The target is a dinitrogenase iron-molybdenum cofactor biosynthesis domain-containing protein from the TACK group of archaea. Its binding site combines acidic strand residues with a hydrophobic patch where strand, loop and helix meet.

Target sequence: MHKYPVSMNSFAMKIVVPLGDNNGLESTLSDHFGRSPYYAVVEVIDDKIESVDVVENPREQGLRPGEYCLRVNARYVIIKGDGGIGVKALSLFRENGVEVLRVDASTLKEAVQKFLRKEYEYFEGEGCRGVHQPSGPFYG

The binder is a 115-residue nanobody, starting as: EVQLVESGGGLVQAGESLRLSCAASGSISDFPEVGWYRQPPGKQREGVAAIDILDNIDYAESVKGRFAISKANAKNTVYLQMNSLRPEDTAVYYCKVRYRFVDYWGQGTQVTVSS

Predicted starting complex, target first:
Amino acid sequence: MHKYPVSMNSFAMKIVVPLGDNNGLESTLSDHFGRSPYYAVVEVIDDKIESVDVVENPREQGLRPGEYCLRVNARYVIIKGDGGIGVKALSLFRENGVEVLRVDASTLKEAVQKFLRKEYEYFEGEGCRGVHQPSGPFYG
Amino acid sequence: EVQLVESGGGLVQAGESLRLSCAASGSISDFPEVGWYRQPPGKQREGVAAIDILDNIDYAESVKGRFAISKANAKNTVYLQMNSLRPEDTAVYYCKVRYRFVDYWGQGTQVTVSS
Repeated sequence: MHKYPVSMNSFAMKIVVPLGDNNGLESTLSDHFGRSPYYAVVEVIDDKIESVDVVENPREQGLRPGEYCLRVNARYVIIKGDGGIGVKALSLFRENGVEVLRVDASTLKEAVQKFLRKEYEYFEGEGCRGVHQPSGPFYG
Repeated sequence: EVQLVESGGGLVQAGESLRLSCAASGSISDFPEVGWYRQPPGKQREGVAAIDILDNIDYAESVKGRFAISKANAKNTVYLQMNSLRPEDTAVYYCKVRYRFVDYWGQGTQVTVSS
């Protein structure tokens, strides 16, 4: 694994995008942050994409998806325009300065393109509760 | 740990075609940035064709319409189809793959185009 020093003159950040499948750039966006089978971790430096990695939902390794986003130092989490996010994950992000964005996109490629073009809205809602929330310890 | 091996270079006459291949040994990302560069005799290395991480394709003006870059991710292979070759296309051609902030370069393959 190669290490790169972060330049004091560069702006670097990571974005996490919940995915419904793993089909490269054509991967679909998930309907719900916490119940996604996959997550894309996108590194951006100075408004250019430097890398994309797709990982499986970390619950099989005992890690909640919201905590994973903090562990990778995500700055933004993208959900599709009509997608949901659980109250616990949303609260965690707000407490830790992670911004949740809504992007009107169907695929990973489209979501990242719109992010780069600033075609998104900040998530302002309360998050999901009740019948639409997955039960159990895997969601935040 | 990724090694790139170019093939398909050689000596051809002007107007002929060549297809360069670049095979990666080892695992590379599903999201690589890939490209072909060339170094003409006595000149600096210059970009020829590239596919960025979002699959946008770009060409140098001098080759646009004559060269075509493609990739086959399932085979970890990048191609450069070079048609209507000219003597000024004579160069060592290098394959590049960029992944996780690291550039991987091939050893180069010579293309020589005679009149």

Every structure and binding outcome here comes from computation, with nothing measured at the bench. Numbering is sequential along each chain, with no antibody scheme, and all mutations are in the binder.

Initially, the binder's CDR1 loop rests F31 against target L25 and its surroundings. CDR2 contributes I53, L54 and D55, while in CDR3, R98 and R100 form salt bridges with target E50 and D53, respectively.

## Mutant 1

Problem: Is the L54F, R100K, V102I mutant predicted to bind more strongly or more weakly than the starting design?

Solution: Far more weakly. CDR2's L54 originally touches target V112 and makes a backbone hydrogen bond to target K109. In CDR3, R100 pairs with target D53, while V102 has no stable partner. The mutant cannot be placed reliably, so crowding by phenylalanine is only a possibility.

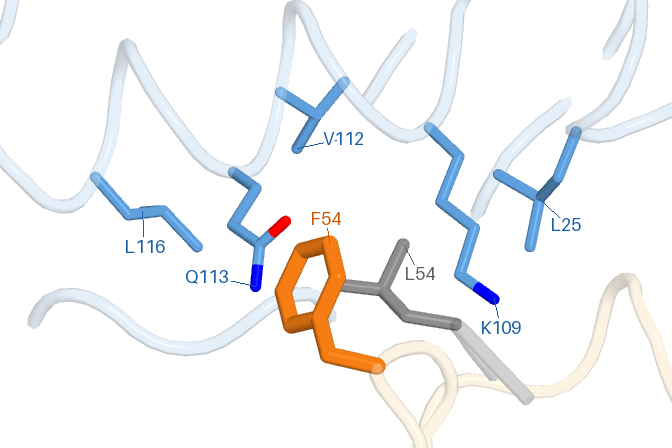
L54F is shown near target K109 and V112, with the old side chain gray, the new one orange and target residues blue. Only one of the repeated predictions is pictured each time, with dashes for its possible hydrogen bonds; some don't hold up in repeat predictions, and the text doesn't count them.

## Mutant 2

Problem: Are D55S, R98D and F101L together a predicted improvement over the running best?

Solution: No, a large step backward. Beforehand, binder D55 touches target L25, and binder F101 lies against target E43 and E50. No dependable pose emerges afterward. R98D puts an acid where a positive charge pairs with target E50, a plausible but unisolated cause.

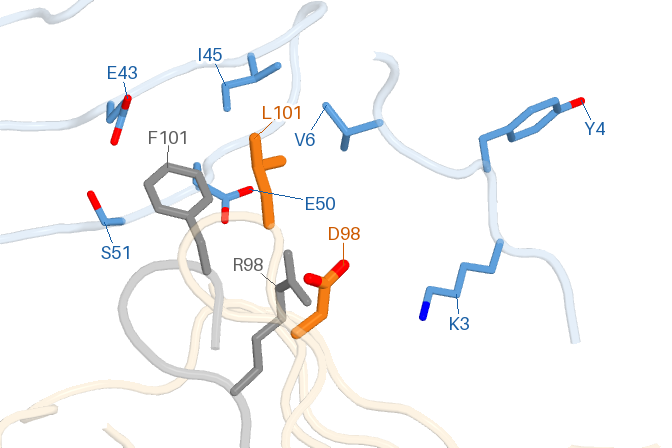
F101L and R98D appear with target E43, I45 and E50.

## Mutant 3

Problem: Would I53A, L54R and Y99K be a gain or a loss for predicted binding?

Solution: A heavy loss. In the running best, I53 meets target I49 and E50, L54 meets target V112, and CDR3's Y99 has no lasting contact. Shrinking one hydrophobic side chain and charging its neighbor may undermine CDR2's packing, though the mutant's placement is too uncertain to tell.

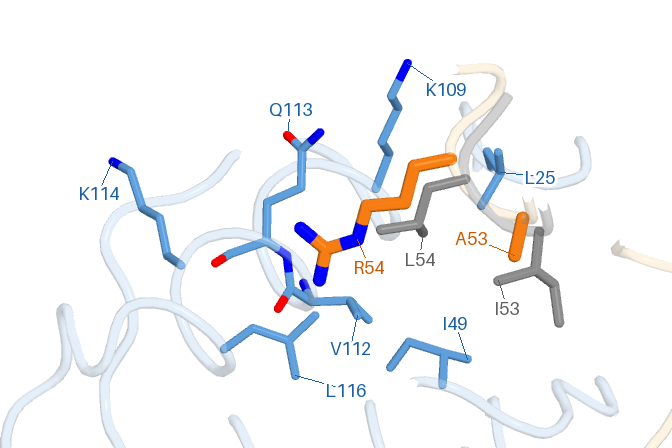
L54R and I53A are overlaid on the earlier pose, near target L25, I49 and V112.

## Mutant 4

Problem: What's the computed binding verdict on P32A with R100K?

Solution: Favorable: stronger predicted binding. In CDR1, A32 rests against target E50, where proline has no consistent contact. K100 preserves the salt bridge to target D53. The binder shifts, bringing I53 and L54 onto target L25 and L54 onto target Q113, while F31 leaves target G24, L25 and V52. Removing proline may let the loops settle differently, but neither mutation is tested alone. Both enter the running best.

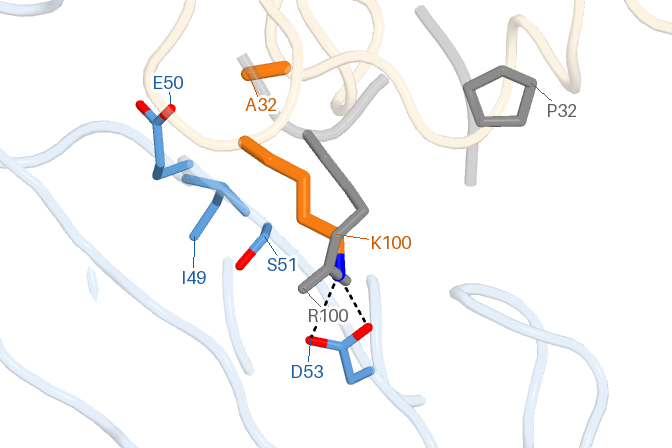
R100K and P32A are drawn with target E50 and D53.

## Mutant 5

Problem: Which better describes the I53P, L54I mutant: a stronger predicted binder than the running best, or a weaker one?

Solution: A much weaker one. P53 keeps target I49 but loses target L25, and I54 trades target Q113 for V112. As the pose moves, binder F31 regains its earlier contacts, but A32 and R98 lose packing against target E50, and F101 leaves target I45. Reshaping CDR2 seems to disturb the other loops too.

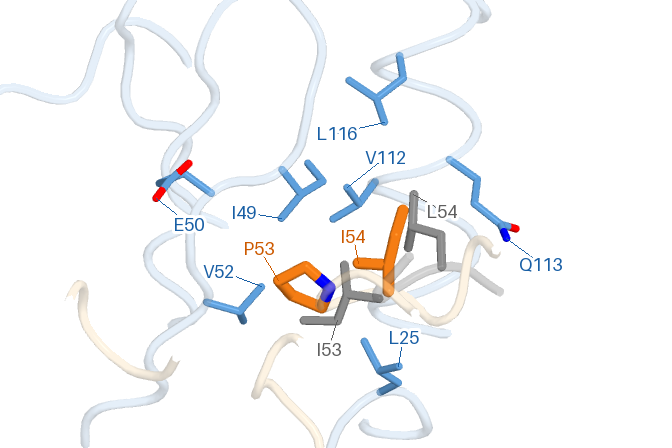
L54I and I53P appear among target L25, I49, V112 and Q113.

## Mutant 6

Problem: Do D55E, F101P and D103H improve modelled binding?

Solution: No, they set it back. E55 retains the salt bridge that D55 now makes with target K109, and position 103 stays unengaged. F101 packs against target V6, E43, I45 and E50, with a backbone hydrogen bond to E50, whereas proline only grazes E50. Its lack of an amide hydrogen may explain the missing bond. In the shifted pose, K100 gains contact with target S51, but R98 loses packing against target E50.

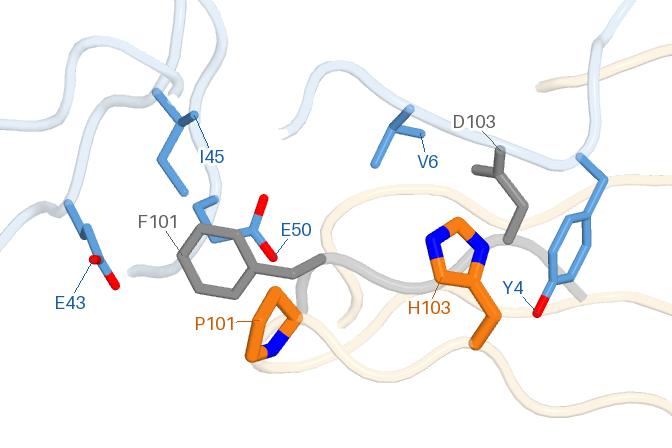
F101P and D103H are shown with target V6, E43, I45 and E50.

## Mutant 7

Problem: Would A32P with Y104G be a gain or a loss for expected binding?

Solution: A large loss. In the running best, A32 touches target E50 and CDR3's Y104 touches target K3; the mutant has no trustworthy pose. Proline may constrain CDR1 again, glycine may loosen CDR3, or both.

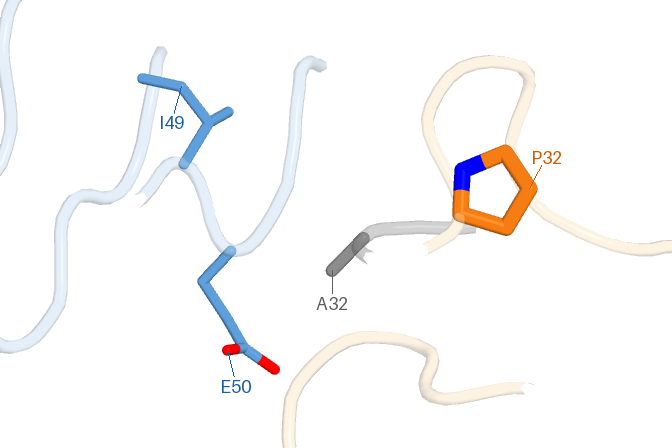
A32P is superimposed on the earlier pose beside target I49 and E50.

## Mutant 8

Problem: What's the predicted verdict on I53F with D103S?

Solution: Unfavorable: much weaker modelled binding. F53 keeps isoleucine's contacts with target L25 and I49 and adds target E50, S51 and V52. Position 103 has no steady partner either way. The contacts do not explain the loss, and touching more residues need not mean fitting better.

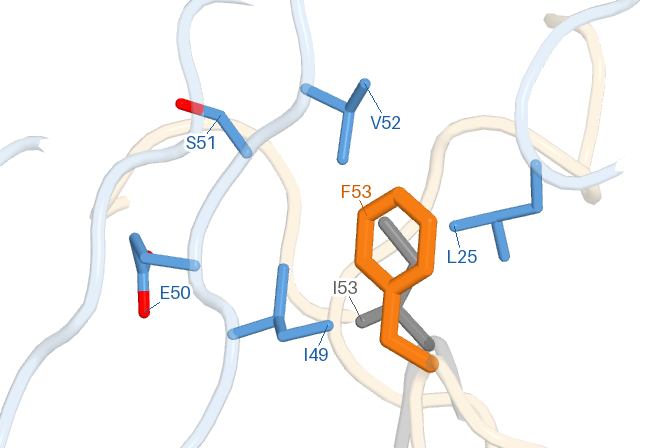
I53F is drawn with target L25, I49, E50, S51 and V52.

## Mutant 9

Problem: Is the K100R, F101S, Y104D mutant expected to bind more strongly or more weakly than the running best?

Solution: More strongly. R100 maintains the salt bridge to target D53. S101 gives up phenylalanine's packing but keeps the backbone hydrogen bond to target E50 and adds another hydrogen bond to it. D104 loses tyrosine's contact with target K3. A small hydroxyl plausibly suits this acidic surface, although its contribution is not isolated. All three mutations are carried forward.

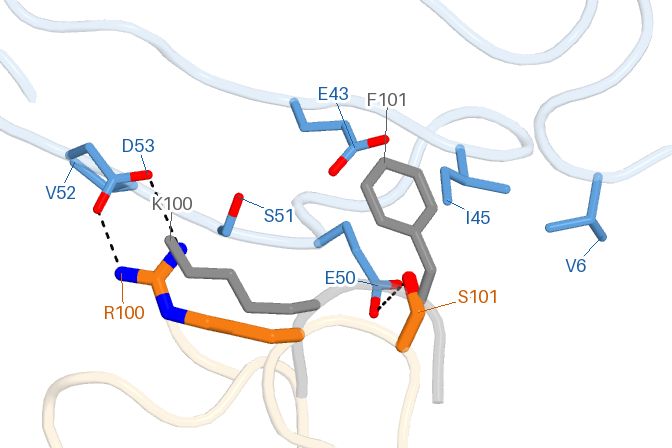
F101S and K100R appear with target E43, E50 and D53.

## Mutant 10

Problem: Is the E33W, D55S, R100H mutant an improvement in predicted binding?

Solution: No, it's a step backward. Two salt bridges disappear: S55 merely brushes target K109, and H100 instead hydrogen-bonds to target D53 and touches target S51. In CDR1, W33 swaps a glancing contact with target K48 for one with target H2, and a shift brings binder A50 against target M1. The lost charge pairs may outweigh these additions.

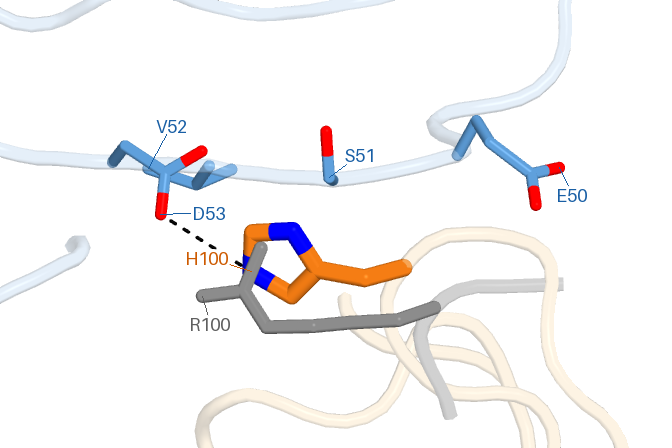
R100H is shown beside target S51 and D53.

## Mutant 11

Problem: Would I53M, L54F and R100L bring a gain or a loss in computed binding?

Solution: A steep loss. I53 and L54 normally share target L25 and I49, and their replacements may fit that patch poorly. Leucine also cannot reproduce R100's salt bridge to target D53. Without a reliable pose, both explanations remain inferences.

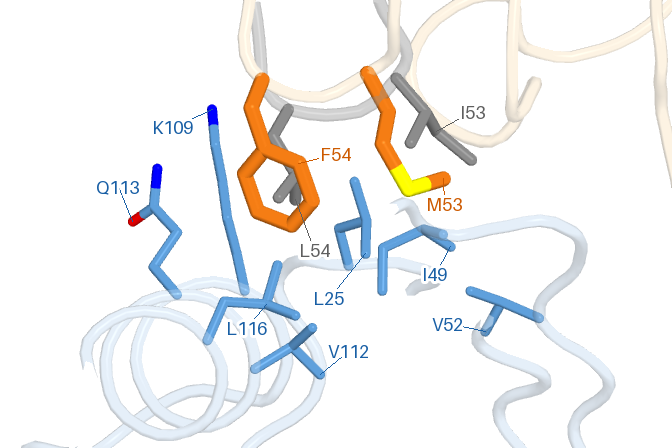
L54F and I53M appear near target L25, I49 and Q113.

## Mutant 12

Problem: What's the modelled verdict on I53W, R98H and S101N?

Solution: Unfavorable: far weaker predicted binding. Tryptophan may be too bulky for I53's place against target L25 and I49. R98 and S101 both engage target E50, and mostly neutral histidine is unlikely to sustain the salt bridge. The new contacts cannot be assigned with confidence.

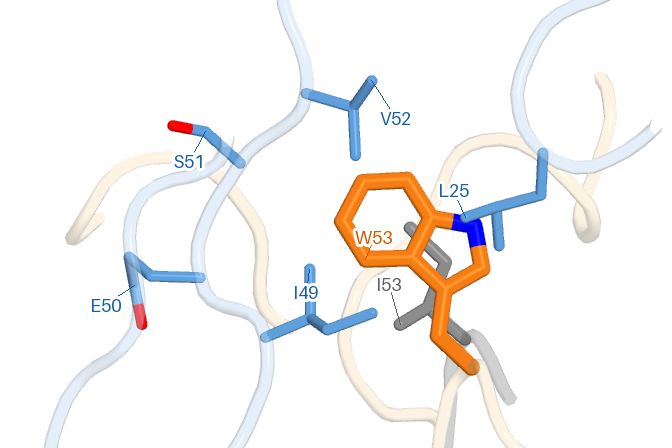
I53W is drawn with target L25, I49 and E50.

## Mutant 13

Problem: Do A32P, S101R and V102R make a stronger or a weaker predicted binder?

Solution: A weaker one. P32 still touches target E50, and position 102 remains unengaged. R101 keeps the backbone bond to target E50 and gains a salt bridge with target E43, but serine's extra hydrogen bond goes, as does R98's packing against target E50. A poorer fit around that glutamate may outweigh the new charge pair.

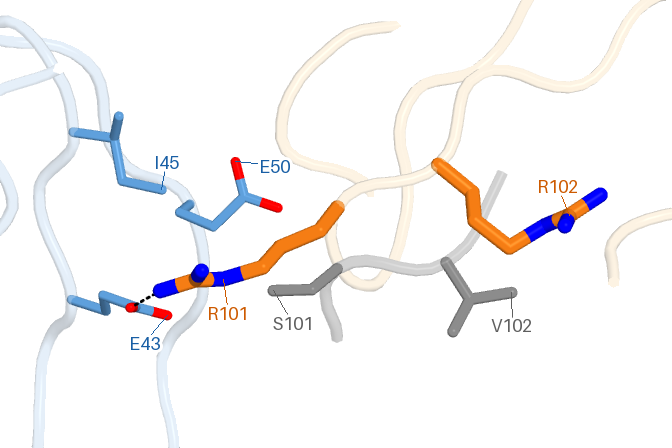
S101R and V102R are shown with target E43, I45 and E50.

## Mutant 14

Problem: Is A32L with I53L expected to improve on the running best?

Solution: No, it's a major setback. A32 sits against target E50 and I53 against target L25 and I49, while the mutant finds no convincing placement. Leucine may be too large at position 32 or branched unsuitably at 53.

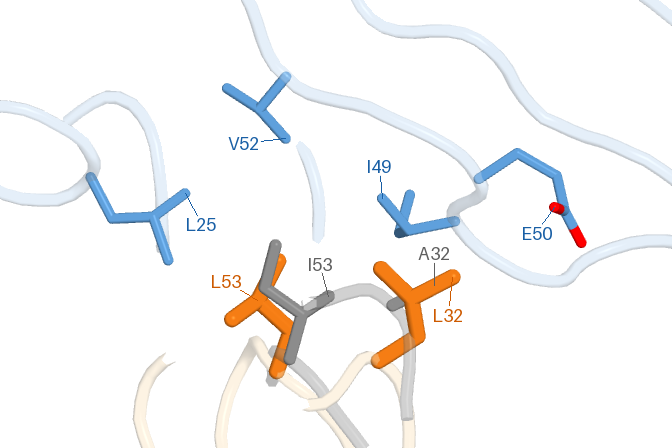
I53L and A32L appear with target L25, I49 and E50.

## Mutant 15

Problem: Would R100Y with S101K be a gain or a loss for predicted binding?

Solution: Neither one; the running best stays. Y100 replaces the salt bridge to target D53 with a hydrogen bond and packs against target S51 and D53. K101 loses serine's extra hydrogen bond but keeps the backbone one, touches target I45 and E50, and forms a salt bridge with target E43. These exchanges may roughly cancel.

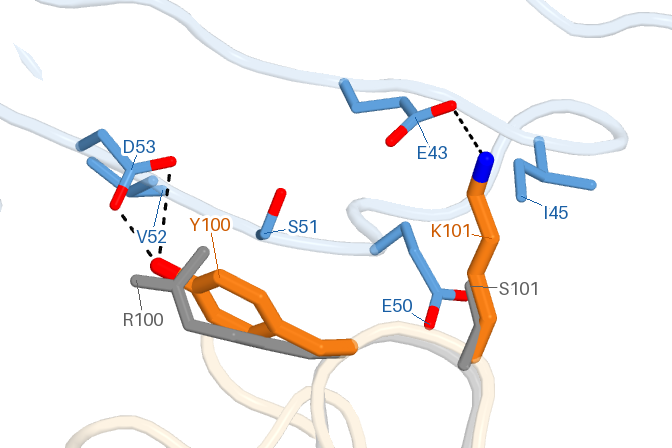
R100Y and S101K are drawn with target E43, E50, S51 and D53.

## What the predictions favor

The overall best is mutant 9: EVQLVESGGGLVQAGESLRLSCAASGSISDFAEVGWYRQPPGKQREGVAAIDILDNIDYAESVKGRFAISKANAKNTVYLQMNSLRPEDTAVYYCKVRYRSVDDWGQGTQVTVSS

It carries P32A, F101S and Y104D, with position 100 back to arginine. It is predicted to bind far better than the start, with moderate confidence in its interface.

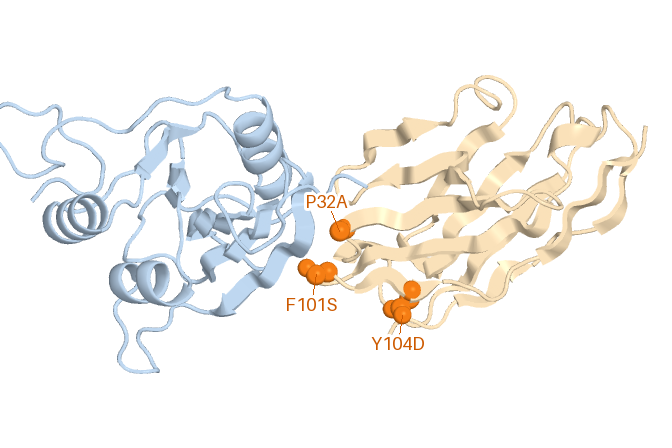
The final complex shows the target in pale blue and the binder in pale orange, with P32A, F101S and Y104D as orange spheres.

The predictions favor binder I53 and L54 on the hydrophobic patch at target L25 and I49. Every mutant changing either fares far worse, even with conservative replacements, although none is a single mutation. Beside them, an acid at binder position 55 pairs with target K109.

Around target E50, the favored binder residues are a small A32, a positive R98 and a hydrogen-bonding S101. Target D53 accepts arginine or lysine at binder position 100, and tyrosine is tolerated alongside K101. The predictions argue against proline at binder positions 32, 53 and 101, extra bulk at 32, 53 and 54, and giving up salt bridges without compensation.